The site on this PsbP C-terminal domain-containing protein from Devosia sp. Root635 poses a mixed chemical problem: a binder has to cover a largely hydrophobic sheet while accommodating the acidic and polar groups around it.

Target: MENRAMTPARLTAVILFSVLATADGYAAPFQDPRSGIRVDVGDAYAIASEPVAGQPDASMIFINPRDTRHPFVPDSQTPMCVFTQWPDADFASMTQAEIDADAPNWPADIVADMAGTAALESAAPFEHQGLAGMEVVTRLTQSVTNEDYLVFFALATPAGRASLACAATDETLADALPVYRRVRDGITLPQ

Starting 94-residue minibinder: RRRFRFGKFVFIRLGISLLNSPVSKYLSRNDDDDDDVDDLEEFLESFLNSPDFKSFVSSVTKSDEEREFFTNFVKNRADTVLELLREEEEEEEE

Folding the sequences together gives this model.
Amino acid sequence: MENRAMTPARLTAVILFSVLATADGYAAPFQDPRSGIRVDVGDAYAIASEPVAGQPDASMIFINPRDTRHPFVPDSQTPMCVFTQWPDADFASMTQAEIDADAPNWPADIVADMAGTAALESAAPFEHQGLAGMEVVTRLTQSVTNEDYLVFFALATPAGRASLACAATDETLADALPVYRRVRDGITLPQ
Amino acid sequence: RRRFRFGKFVFIRLGISLLNSPVSKYLSRNDDDDDDVDDLEEFLESFLNSPDFKSFVSSVTKSDEEREFFTNFVKNRADTVLELLREEEEEEEE
């Protein structure tokens, strides 16, 4: 029996399958048992959750189309979007009103944390579950990825920080944003 | 005002995106008969130990804690991908 080399299509399918292999269900709604986060984004998407290594109190949820191709980054094997949440002692000591009042500062905070590898493209407030949030589009200036933009939707509660992070290119950002906003709208944080 | 740190969210997204580049480069090689999971593992270990990877991590992180988190996240992600690829090889050999 000859050992067969893995073809590019099979390796691509397995990488995308690794995102799906940890999913408890592919039909919406999905509920992450560790965090209580609910994802209801429709049957076109596959949802998987994983722990973050070395961060046992964090949650990481992958959201990817079922046909396994990134719809907005050509030839990409990365998940379309990743949602993360974990506790933060700074937020745990704040009221929601204090957290919401701080949200307009988050675009600058996110760009500062990218340490010059990205620039702010746009920022827009949104409201979700009565929480103030910020949509932050950053333009990447580094050349090691085929993504031109990272799109963050940032939220916070006293229970922790949360962000949905998605990728796009120069050619696809305008088409991607409405889709990513619908994904954002399908995520429910526990009250 | 105290600045809130979002670095771990950025590092999770960037770490996932960063692994796509070496995997896509490996998959586009024209040496099909020798491609297997062991070859990809060797390539990923070479990449993750490379000066280019270490320089990139240093450019996007501001502390030893951030550098350790980002590096460990990328390495653990690569290990997960390799583990699943090895399981698929076993299933195909049935």

All structures and binding changes here come from computation, not experiment. Each round mutates the parent, meaning the best binder so far.

## Round 1: D34W, F69H, R77I

Binder Asp34 has no stable partner, Phe69 rests on target Val52 and Gln55, and Arg77 pairs with target Glu50 while lying against Phe62. Predicted affinity falls sharply. The variant cannot be placed reliably, so losing the Phe69 and Arg77 contacts is only a plausible cause.

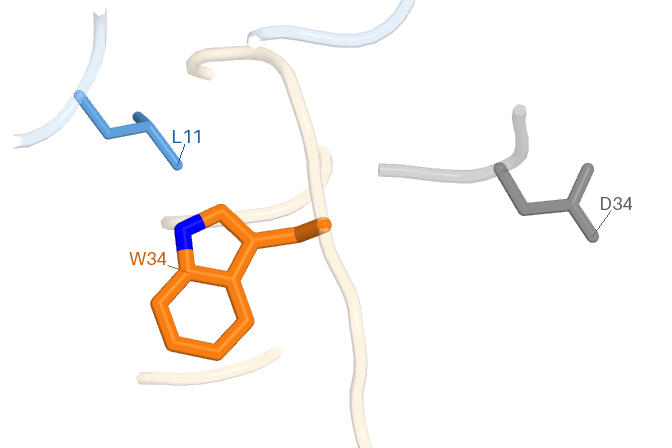
D34W overlaid on the parent's pose near target Leu11, with the old side chain gray, the new one orange and the target blue. Throughout, dashed lines are the polar contacts of just the one model drawn; the text counts only contacts that most of the models share.

## Round 2: F4M, F69E

Binder Phe4 contacts target Asp90, Phe91, Met94 and Asp102, while Phe69 covers target Val52 and Gln55. The variant ranks lower. Met4 only grazes target Asp113, Glu69 finds no partner, and binder Arg3 releases target Asp109 and Asp113. Lost aromatic packing at either position could be responsible.

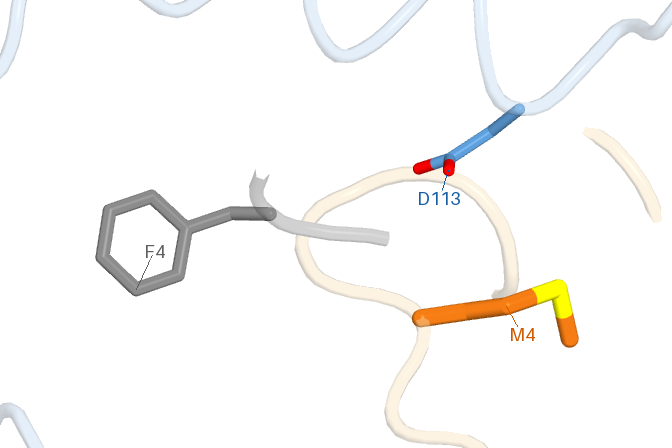
F4M near target Asp113, with the parent overlaid on the new pose.

## Round 3: F9R, R13K

In the binder's first helix, Phe9 sits on target Thr84, Trp86 and Arg161 through Ser163. Binder Arg13 hydrogen-bonds to target Thr78 and Pro79, pairs with Glu147, and touches Leu150 and Ala165. This pair comes out far behind in the prediction, with no dependable binding mode. Forcing a positive charge against the sheet beside target Arg161 is probably costly, though R13K may contribute.

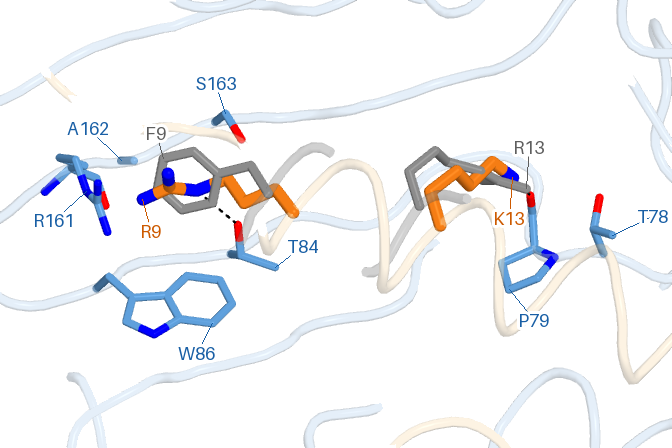
R13K and F9R with target Thr78, Pro79, Thr84, Trp86 and Arg161.

## Round 4: D36L, F73I, E88Q

Of these binder residues, only Phe73 engages the target, at Met60. The combination is predicted to be neutral, and the parent stays. Leu36 reaches target Ala9 and Arg10, while Ile73 and Gln88 brush target Val52 and Thr12. The gains may offset the lost aromatic contact.

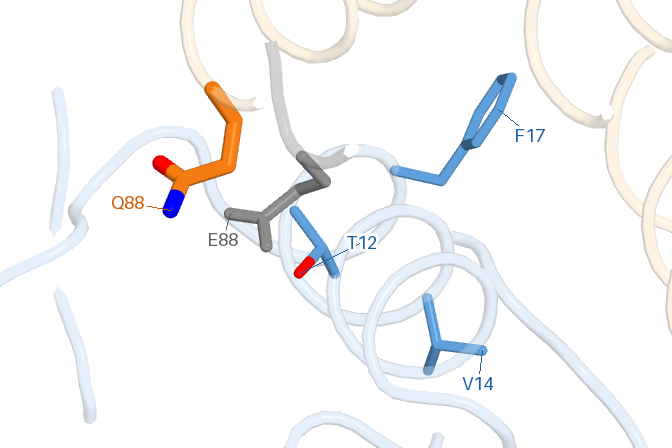
E88Q beside target Thr12, Val14 and Phe17.

## Round 5: L14E, L27M

Binder Leu14 lies against target Leu150, while Leu27, further along the first helix, makes no lasting contact. The modelled interface deteriorates. Met27 reaches target Arg10, but Glu14 sits close to target Glu147, suggesting that a hydrophobic contact has been traded for repulsion.

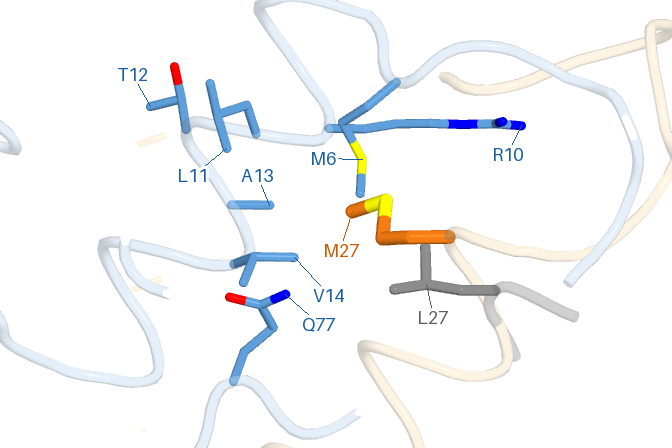
L27M among target Met6, Arg10, Leu11, Val14 and Gln77.

## Round 6: N20A, F73R

Binder Asn20 hydrogen-bonds to the backbone of target Gln77 and touches Thr78; binder Phe73 covers target Met60. The design ranks much lower and yields no trustworthy complex. Either deleting the hydrogen bond or putting charge against methionine could explain this.

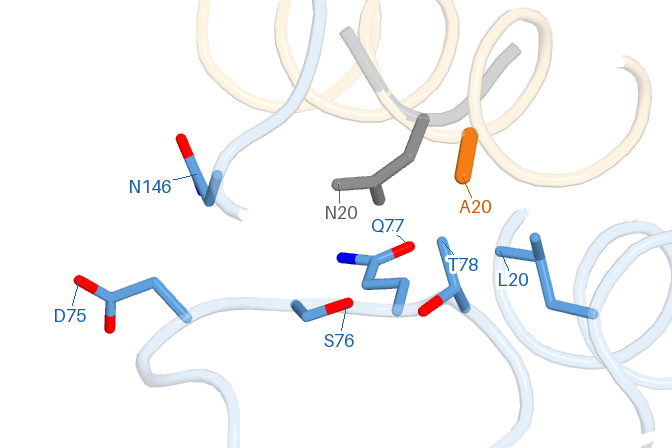
N20A beside target Asp75, Ser76, Gln77 and Thr78.

## Round 7: R1A, R5Q, K8E

Binder Arg1 forms salt bridges with target Asp102 and Asp109, Arg5 pairs with target Asp113, and Lys8 leans on target Trp86. The set is predicted to be deleterious. Glu8 keeps that tryptophan contact and pairs with target Arg161, but the salt bridges from binder positions 1, 3 and 5 disappear. Removing so much positive charge probably suits this acidic patch poorly.

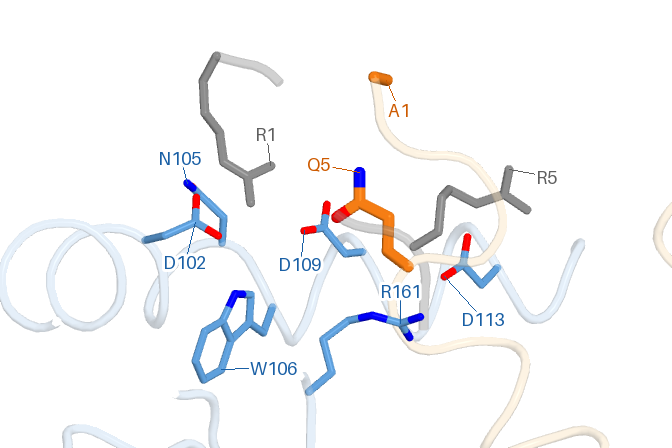
R5Q and R1A with target Asp102, Asp109, Asp113 and Arg161.

## Round 8: S24E, L85H

Binder Ser24 skims target Asp75 and Gln77, and Leu85, in the last helix, has no regular partner. Predicted affinity rises, and both mutations enter the parent. Glu24 forms a salt bridge with target Arg69 and a hydrogen bond to Gln77, while His85 meets target Phe17. The longer glutamate seems to reach polar groups that serine cannot, although either mutation could supply the gain.

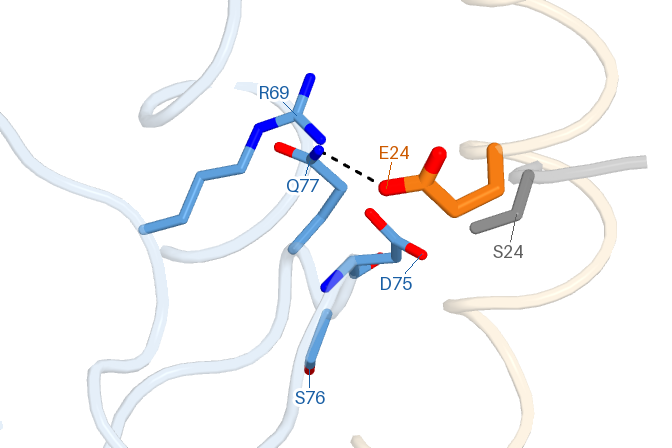
S24E with target Arg69, Asp75, Ser76 and Gln77.

## Round 9: R1H, R13Y, S59A

Binder Arg1 pairs with target Asp102 and Asp109. Arg13 lies over target Leu150 and Ala165 while bonding to nearby loops, and Ser59 lightly contacts target Ala115, Thr117 and Gln142. The variant ranks higher and becomes the parent.

In a shifted pose, Tyr13 fits against target Thr78, Val82, Leu150, Ala165 and Ala167, hydrogen-bonding to His70 and the Pro79 backbone. Binder Ala59 settles on target Gln142, and His1 disengages. A ring with a polar tip plausibly suits this hydrophobic pocket and its polar rim, but the tyrosine's contribution is not isolated.

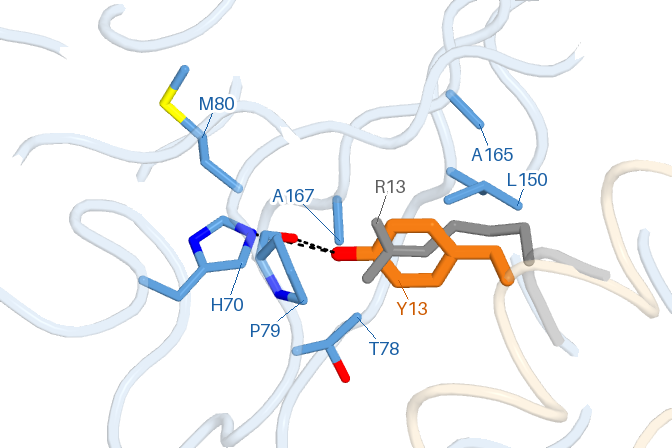
R13Y among target His70, Thr78, Pro79, Leu150, Ala165 and Ala167.

## Round 10: R77L, E89K

Binder Arg77 still engages target Glu50 and Phe62, whereas Glu89 has no persistent contact. The result comes out behind in the prediction. The pose moves, Leu77 meets target Phe17, and Lys89 approaches target Arg10. Both the lost salt bridge and the new repulsion are reasonable suspects.

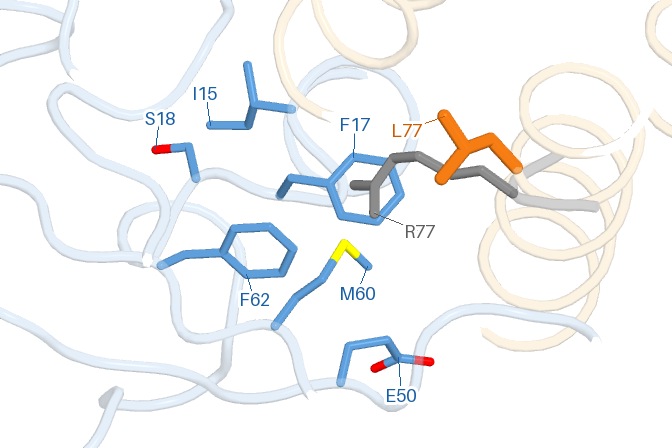
R77L with target Phe17, Glu50, Met60 and Phe62.

## Round 11: F9D, K62L

Binder Phe9 nestles among target Thr84, Trp86, Phe152 and Arg161 through Ser163, and the binder's loop residue Lys62 touches target Gly116. Predicted affinity falls. Asp9 hydrogen-bonds to target Thr84, Trp86 and Ser163, while Leu62 contacts target Ala115. The new bonds probably cannot repay the cost of removing a ring and stripping water from a carboxylate.

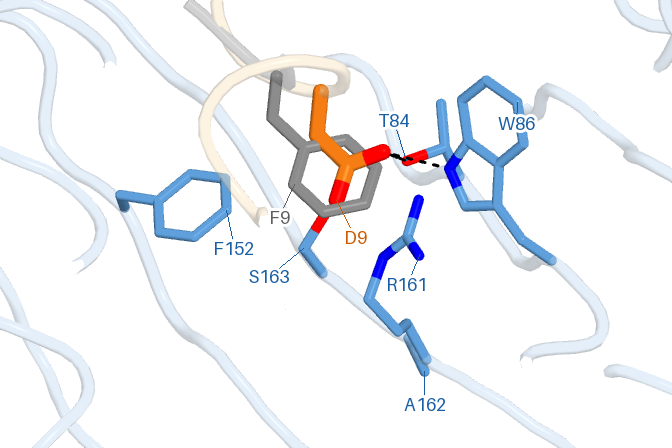
F9D among target Thr84, Trp86, Phe152 and Ser163.

## Round 12: K8I, Y13W

Binder Lys8 rests on target Trp86, and Tyr13 fills its pocket, bonded to target His70 and Pro79. The modelled interface deteriorates severely. Ile8 and Trp13 keep the same packing partners, but the pose shifts and Trp13 bonds to target Glu147 instead. Binder Arg77 also leaves target Phe62. The bulkier indole may disturb the fit, though K8I cannot be cleared.

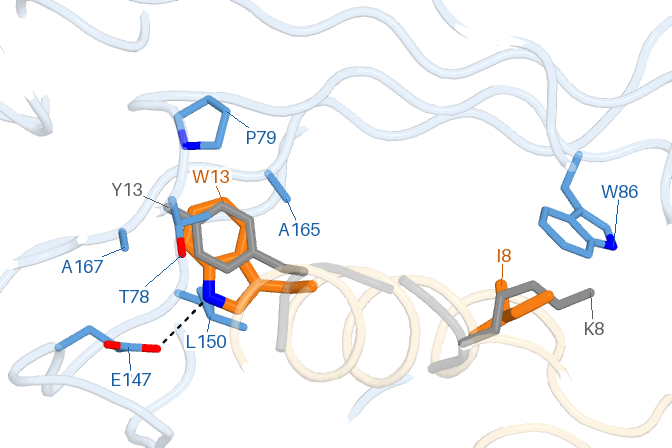
Y13W and K8I with target Thr78, Pro79, Trp86, Glu147 and Leu150.

## Round 13: R5P, E89K

Binder Arg5 pairs with target Asp109 and Asp113 and touches Arg161; binder Glu89 remains unengaged. Predicted affinity is essentially unchanged, so the parent is retained. Pro5 only grazes target Asp88 and Arg161, and Lys89 finds no partner. The Arg5 salt bridges appear dispensable here, and tolerance of E89K points toward R77L as the problem in round 10.

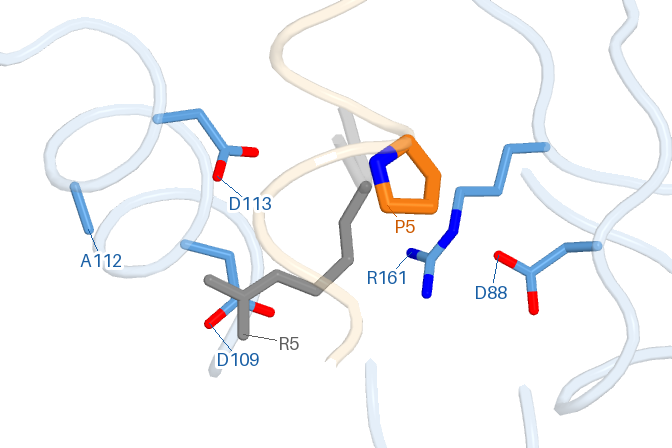
R5P near target Asp88, Asp109, Asp113 and Arg161.

## Round 14: F4L, G7L

Binder Phe4 now only brushes target Asp113, to which Gly7 makes a backbone hydrogen bond. The pair is predicted to be beneficial and is carried forward. Leu7 lies against target Met114 and Thr117, while Leu4 has no consistent contact. The gain probably comes from covering surface that glycine leaves bare, although the mutations are not tested separately.

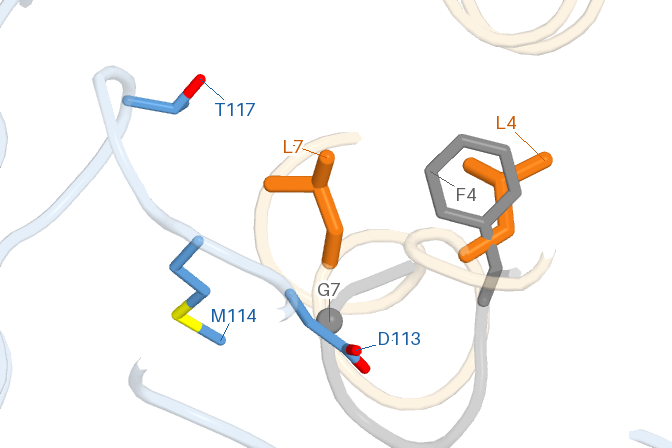
G7L and F4L with target Asp113, Met114 and Thr117.

## Round 15: R5V, H85V, E92I

Binder Arg5 pairs with target Asp109 and Asp113 but also sits near the like-charged Arg161. Binder His85 and Glu92 are unengaged in this parent. The variant ranks about level and is not kept. In a shifted pose, Val5 touches target Arg161 and bonds through its backbone to Asp113, while Val85 and Ile92 reach target Thr12 and Pro8. Relief from repulsion may balance the lost salt bridges.

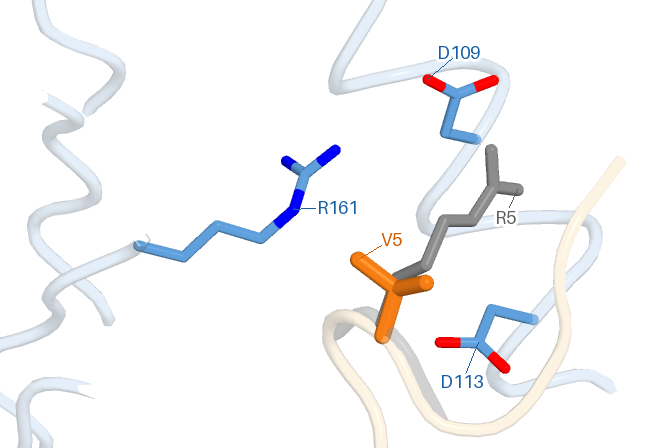
R5V with target Asp109, Asp113 and Arg161.

## What the predictions favor

The best design comes from round 14 and ranks far above the start in predicted binding. It carries R1H, F4L, G7L, R13Y, S24E, S59A and L85H.

Final sequence: HRRLRFLKFVFIYLGISLLNSPVEKYLSRNDDDDDDVDDLEEFLESFLNSPDFKSFVSAVTKSDEEREFFTNFVKNRADTVLELHREEEEEEEE

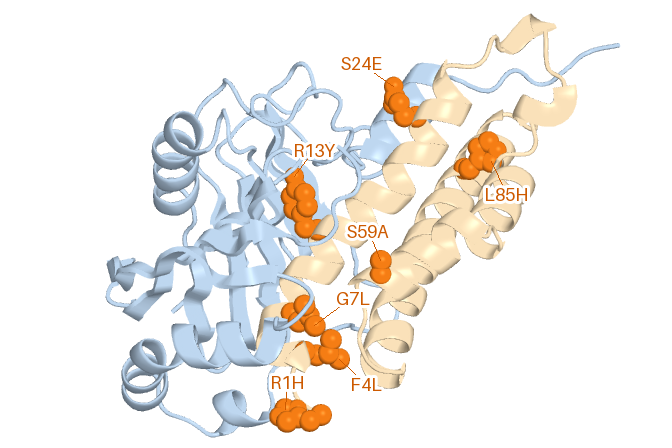
The final complex, with the target pale blue, the binder pale orange and side chains that differ from the start as orange spheres.

The binder's first helix carries most of this confidently modelled interface. The predictions favor phenylalanine at position 9 against the sheet, tyrosine at 13 reaching target His70, and leucine at 7 over target Met114. Binder Phe6, Val10, Ile12 and Ile16 complete the hydrophobic face, though they are never varied.

Around that core, the favored designs keep binder Asn20 and Glu24 beside target Gln77, Arg77 paired with target Glu50, and phenylalanines at binder positions 69 and 73, with isoleucine apparently tolerated at 73. Binder position 5 is permissive.

Because the mutations come in groups, the cautions are inferences: avoid charge at binder positions 9, 14, 69 and 73, tryptophan at 13, aliphatic replacements for Arg77, and wholesale removal of the binder's N-terminal positive charge.